The target is a DUF2158 domain-containing protein from Aeromonas.

Target sequence: MGRRLGGRMKVGEAVKLKGGGPSMTILIVDEVSAECLWFTSDYQLQRATFPLAVLDLVKKEIPYTPPKPGLSRTL

Starting nanobody, numbered sequentially along the chain: EVQLVESGGGLVQAGGSLRLSCAASGRTSGIASMGWFRQAPGKERTFVARIYFSDGSTYYADSVKGRFTISRDNAKNTVYLQMNSLKPEDTAIYYCAAITRLPGFRQERYWGQGTQVTVSS

The two are predicted to dock like this:
Amino acid sequence: MGRRLGGRMKVGEAVKLKGGGPSMTILIVDEVSAECLWFTSDYQLQRATFPLAVLDLVKKEIPYTPPKPGLSRTL
Amino acid sequence: EVQLVESGGGLVQAGGSLRLSCAASGRTSGIASMGWFRQAPGKERTFVARIYFSDGSTYYADSVKGRFTISRDNAKNTVYLQMNSLKPEDTAIYYCAAITRLPGFRQERYWGQGTQVTVSS
Repeated sequence: MGRRLGGRMKVGEAVKLKGGGPSMTILIVDEVSAECLWFTSDYQLQRATFPLAVLDLVKKEIPYTPPKPGLSRTL
Repeated sequence: EVQLVESGGGLVQAGGSLRLSCAASGRTSGIASMGWFRQAPGKERTFVARIYFSDGSTYYADSVKGRFTISRDNAKNTVYLQMNSLKPEDTAIYYCAAITRLPGFRQERYWGQGTQVTVSS
């Protein structure tokens, strides 16, 4: 995807790889790429850089509601 | 703060090459990345290339992939942009940029004064 994500990918925000993976925190970000931090399950600090095109913002958890088949919501 | 000084711009024929340099000075310990942007006449400043200091990863605008290479002297806060197979469309003022880490999950960007690259056909 070539769409640029305005305003939402900021330093301190949580992101994950579009293909799946751990939640990561943005340390540095610009128009095309970001440096992210996360911890492994054994508490090792990891840092790597990624193109923004492979990242999604991690949405805050939604308060419990009963599951609705087939519904998705994008903010 | 951080000061950035670009060098290496000039006039070159299409198909030719140039190498730009950007030296950072001042409070350089917080620099997380350095890179290049360019601004052609009548257009907005656009991203060209970036290198991250933490892992050496590089990122390029699609229009320059395969032709431009960003690199860094690890012993210095200096980055280079090797520009090969230059086209008239690459004519622009090229600006060095640095991003620094700040406490509290903040960042700041610094710019150089720019260096002119002119590619004649």

All structures and outcomes here are computed, with effects on binding judged from models of the complex rather than measured.

## Design 1: F105->L

Problem: F105, in the binder's CDR3, rests against the target's V11 and G12. What does F105->L do?

Solution: The design ranks about the same, and the starting nanobody remains the working design. Leucine only grazes the target's V11, G12, T25 and L27, which suggests that this patch does not require an aromatic ring.

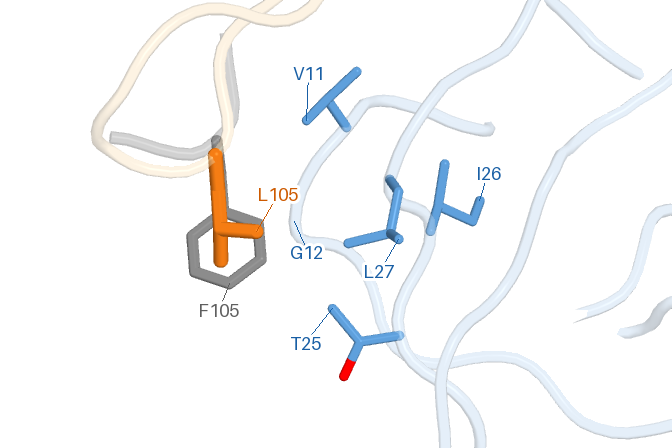
F105->L near the target's V11, G12, T25 and L27, with the old side chain gray, the new one orange and target residues blue. The close-ups each come from a single predicted structure, whose polar contacts are dashed; the discussion ignores those that don't recur across predictions.

## Design 2: Q107->D

Problem: Q107 in CDR3 contacts the target's V11 and V29 and hydrogen-bonds to the V29 backbone. How does Q107->D fare?

Solution: It ranks far lower, with no reliable model of the complex, and is dropped. Aspartate is shorter and lacks glutamine's amide donor, so it probably loses the backbone bond while placing a charge beside hydrophobic valines.

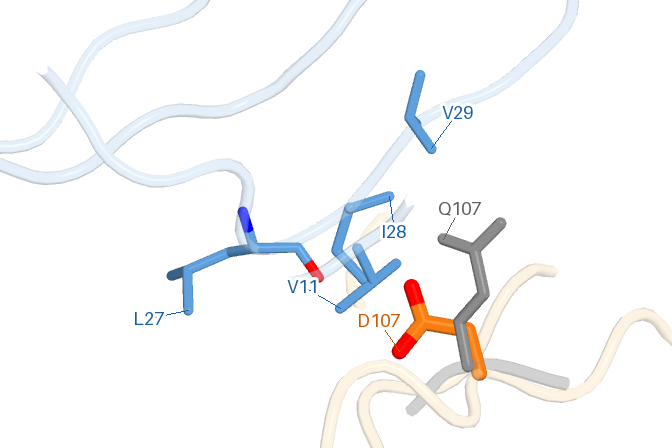
Q107->D laid onto the earlier pose, near the target's V11 and V29.

## Design 3: R101->K

Problem: R101 in CDR3 lies against the target's I28 and forms a salt bridge with its E35, while sitting near its like-charged R47. What follows from R101->K?

Solution: Predicted affinity is essentially unchanged, so arginine stays. Lysine contacts the target's L27 and I28 and remains near R47, but loses the salt bridge. That bridge appears dispensable, or the added packing offsets its loss.

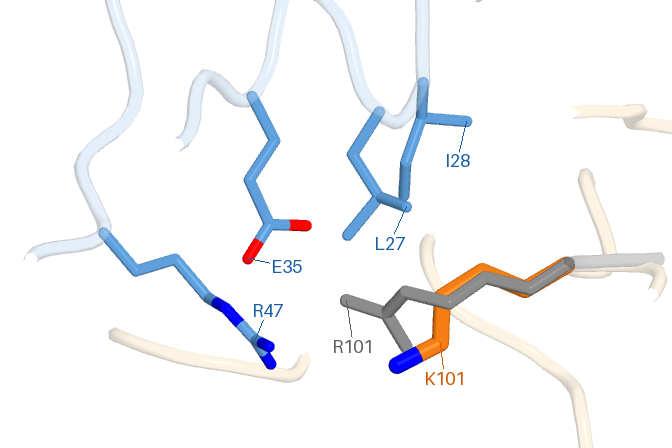
R101->K with the target's L27, I28, E35 and R47.

## Design 4: R106->K + Q107->E

Problem: In CDR3, R106 only brushes the target's V11, while Q107 contacts V11 and bonds to the backbone of the target's V29. What happens with R106->K + Q107->E?

Solution: The pair is predicted to weaken binding greatly and is set aside. No dependable pose emerges. Glutamate has glutamine's length but cannot donate its hydrogen bond, echoing the aspartate result, although the lysine may contribute too.

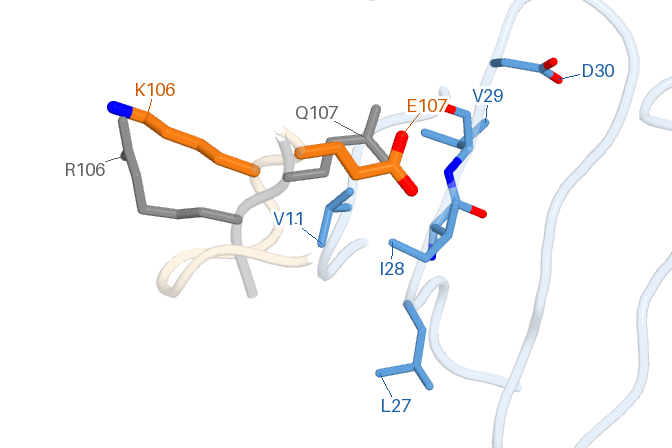
R106->K + Q107->E laid onto the earlier pose, near the target's V11, V29 and D30.

## Design 5: T100->V

Problem: T100 in CDR3 makes glancing contact with the target's I28. Does T100->V, which replaces a hydroxyl with a methyl, matter?

Solution: The ranking holds level, and the swap is not kept. Valine has no consistent contact with the target, so the exchange probably happens too far from the interface to register.

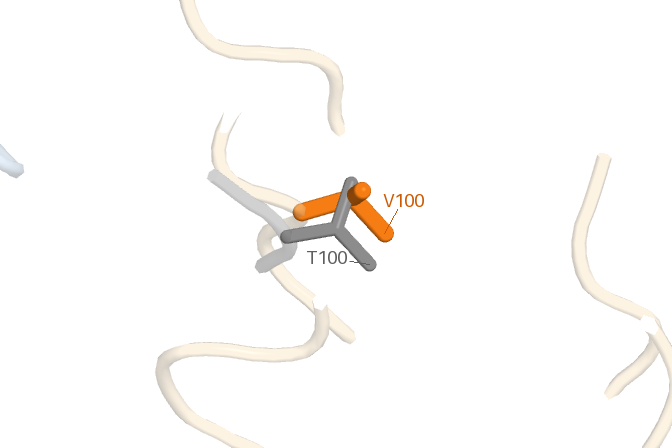
T100->V, with no target residue close enough to be drawn.

## Design 6: F105->R

Problem: The binder's F105 covers the target's V11 and G12. What is the effect of F105->R?

Solution: Predicted affinity is lower, so phenylalanine stays. The complex cannot be modelled with confidence. Since leucine is tolerated, the likely difficulty is a charge on a largely nonpolar patch.

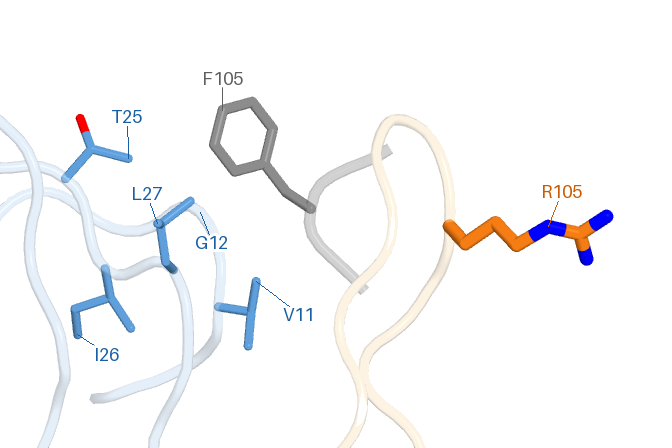
F105->R laid onto the earlier pose, beside the target's V11, G12, T25 and L27.

## Design 7: Y59->W + R109->I

Problem: Y59 in CDR2 lies against the target's S33, T49, F50 and P51, hydrogen-bonding to T49 and to the backbone of T49 and F50. R109 in CDR3 forms a salt bridge with the target's E31. How does Y59->W + R109->I rank?

Solution: It ranks far lower, lacks a convincing pose and is discarded. Tryptophan removes the tyrosine hydroxyl and adds bulk, while isoleucine cannot pair with glutamate. Either swap, or both, could be responsible.

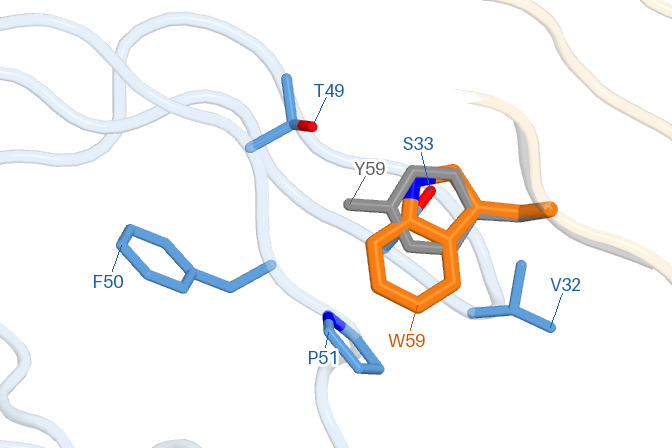
Y59->W laid onto the earlier pose, with the target's S33, T49, F50 and P51.

## Design 8: I99->A

Problem: I99 in CDR3 nestles against I28, on a strand of the target. What comes of I99->A?

Solution: The swap is predicted to diminish binding sharply and is not adopted. The binder's placement becomes uncertain. Alanine is probably too small to cover the target's I28, leaving a gap in the hydrophobic contact.

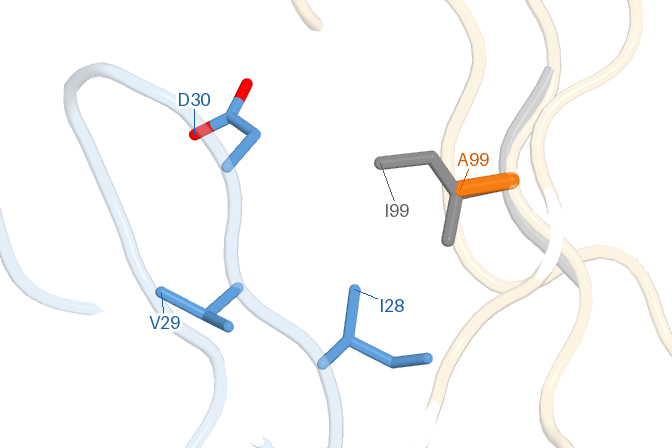
I99->A laid onto the earlier pose, near the target's I28, V29 and D30.

## Design 9: R50->I

Problem: R50 in CDR2 presses against D30, in a target loop, and forms a salt bridge with it. How does R50->I fare?

Solution: Predicted affinity is far lower, no trustworthy pose is found, and the working design stands. Isoleucine may leave the target's aspartate facing a purely hydrophobic group, though this result alone does not show that a positive charge is needed.

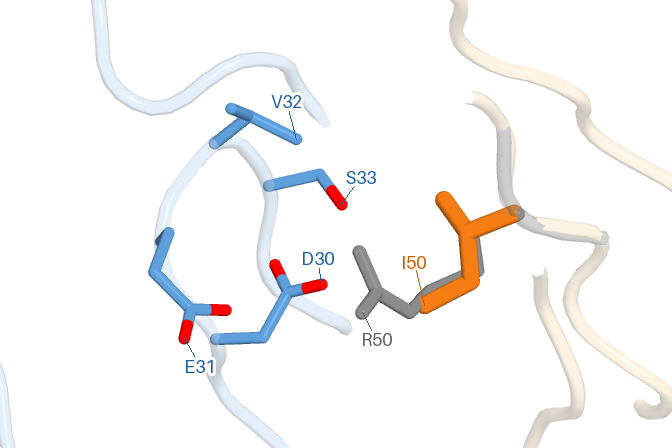
R50->I laid onto the earlier pose, beside the target's D30, E31, V32 and S33.

## Design 10: F105->Y

Problem: What if the binder's F105, lying on the target's V11 and G12, gains a hydroxyl through F105->Y?

Solution: The design ranks on a par with the working design, which is retained. Tyrosine keeps the same target contacts, and its hydroxyl finds no evident partner. The patch seems to accept various uncharged, mostly hydrophobic side chains.

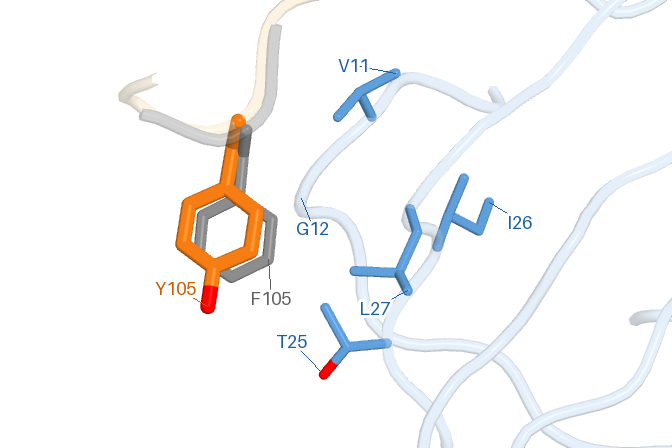
F105->Y with the target's V11, G12, T25 and L27.

## Design 11: D55->N

Problem: D55 in CDR2 skims the target's A48 and T49. What does D55->N change?

Solution: The swap is predicted to strengthen binding and enters the working design. Asparagine makes only faint contact with the target's T49, so contacts do not explain the gain. Removing a negative charge near the target's E35 side of the interface may help.

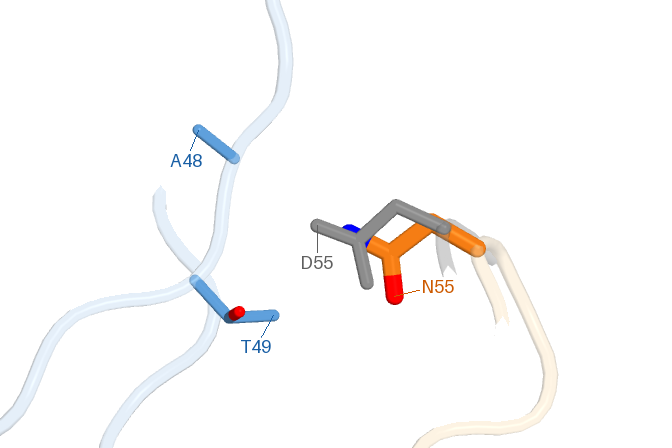
D55->N next to the target's A48 and T49.

## Design 12: Y52->R + R101->Q

Problem: Y52 in CDR2 contacts the target's S33, E35 and T49, hydrogen-bonding to S33 and to the backbone of S33 and A34. The binder's R101 now lies against the target's L27 and I28, near R47. What results from Y52->R + R101->Q?

Solution: The design ranks far lower, cannot be placed reliably on the target and is abandoned. Arginine is unlikely to reproduce the tyrosine's ring packing and bond geometry, but the glutamine's share of the loss is unknown.

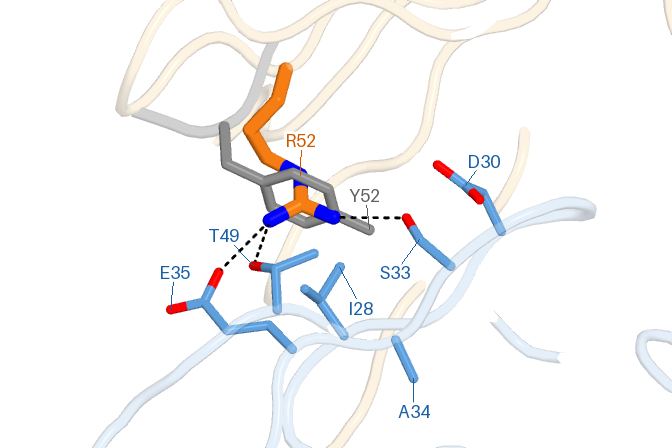
Y52->R with the target's S33, A34, E35 and T49.

## Design 13: I99->M + T100->F

Problem: In CDR3, I99 sits against the target's I28, and T100 just reaches it. How does I99->M + T100->F compare?

Solution: Predicted affinity is higher, and both swaps join N55 in the working design. Methionine keeps the contact with the target's I28, while phenylalanine only brushes it. Flexible methionine might fit better, or phenylalanine might support the loop, but the contacts reveal no cause and neither swap is tested alone.

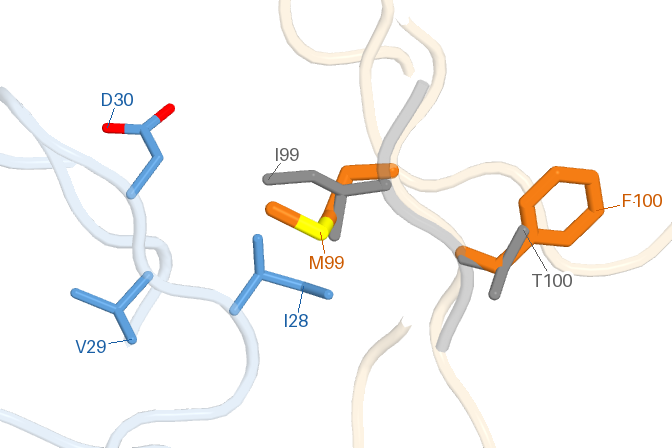
I99->M + T100->F near the target's I28, V29 and D30.

## Design 14: R50->T

Problem: The binder's R50 still leans on the target's D30 and forms a salt bridge with it. What does R50->T do?

Solution: It is predicted to boost binding greatly and is carried forward. Threonine only grazes the target's D30 and S33. Elsewhere, the binder's framework F47 gains contact with the target's E31, and the binder's N55 gains a hydrogen bond to the target's T49.

The salt bridge is evidently not essential here. A small polar residue may let the surfaces settle together while suiting the aspartate better than isoleucine does. Isoleucine, however, was tried before the swaps at 55, 99 and 100, so the comparison is imperfect.

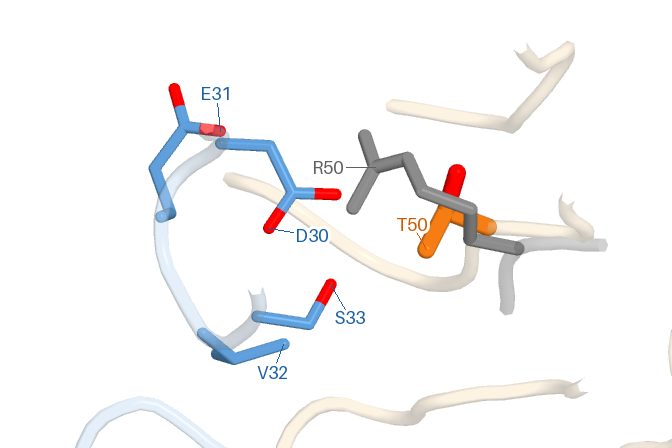
R50->T with the target's D30, E31, V32 and S33.

## Design 15: S33->L

Problem: The binder's S33, in CDR1, lightly touches the target's I28. What is the effect of S33->L?

Solution: The design ranks far lower, with no credible pose, so serine stays. Leucine might seem a natural partner for the target's isoleucine, but there is probably too little room for it.

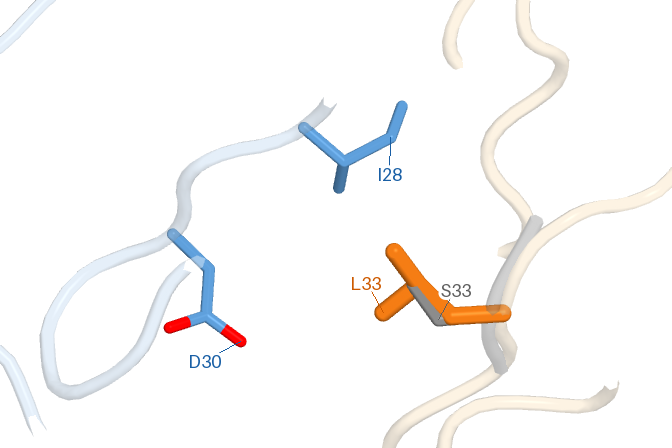
The binder's S33->L laid onto the earlier pose, near the target's I28 and D30.

## Design 16: Y59->G + F105->W

Problem: The binder's Y59 spans the target's S33, T49, F50 and P51, hydrogen-bonding to T49 and F50. The binder's F105 now contacts the target's V11, G12 and T25. How does Y59->G + F105->W fare?

Solution: Predicted affinity is far lower, and neither swap is kept. Glycine loses the tyrosine's contacts and merely skims the target's V32, while tryptophan extends its patch to the target's L27 and L37. The binder's Y52 gains a hydrogen bond to the target's D30 but stops resting against the target's S33. The binder's S57 trades its hydrogen bond to the target's T49 for simple contact. Losing Y59 is the likelier cause, though the swaps are not separated.

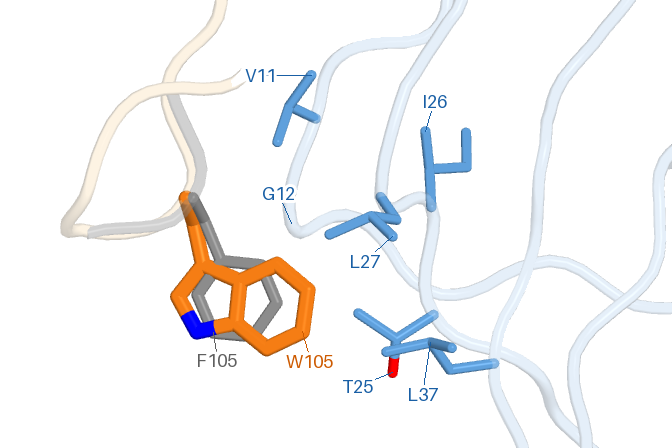
F105->W with the target's V11, G12, T25, L27 and L37.

## What the predictions favor

The best design is design 14, which carries R50->T + D55->N + I99->M + T100->F. It ranks far higher than the start, and its interface is modelled with confidence.

Its sequence: EVQLVESGGGLVQAGGSLRLSCAASGRTSGIASMGWFRQAPGKERTFVATIYFSNGSTYYADSVKGRFTISRDNAKNTVYLQMNSLKPEDTAIYYCAAMFRLPGFRQERYWGQGTQVTVSS

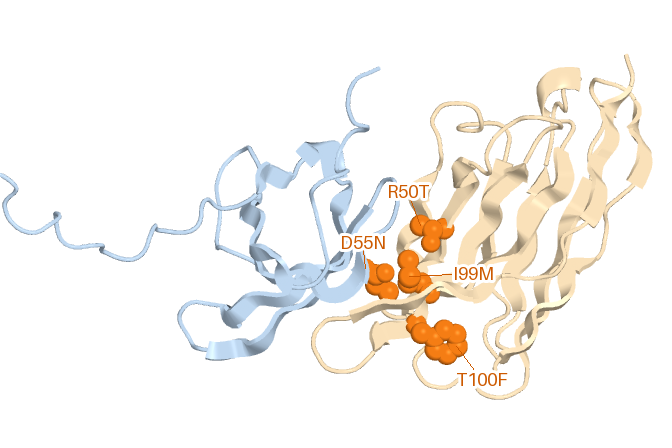
The whole final complex, with the target pale blue, the binder pale orange and the side chains that differ from the start as orange spheres.

The predictions favor hydrophobic cover for the target's I28, supplied by the binder's A32, Y52, M99 and the stem of R101. Position 99 needs a sizeable nonpolar side chain, and methionine there does well together with F100. Binder position 105 accepts phenylalanine, tyrosine or leucine over the target's V11 and G12.

Along the target's strands, the models favor neutral hydrogen-bonding groups. The binder's Y52 bonds to the target's S33, S54 to E35, and N55, S57 and Y59 to T49, while its Q107 holds the backbone of the target's V29. Both tyrosines are worth keeping, though each is changed only in paired swaps.

At the target's acidic loop, the best design keeps the binder's R109 paired with E31, with framework F37 and F47 alongside, yet favors small, polar threonine at binder position 50 over a salt bridge to D30.

In the binder, the predictions argue against acidic residues at 55 and 107, arginine at 105, alanine at 99, isoleucine at 50 and the bulk of leucine at 33.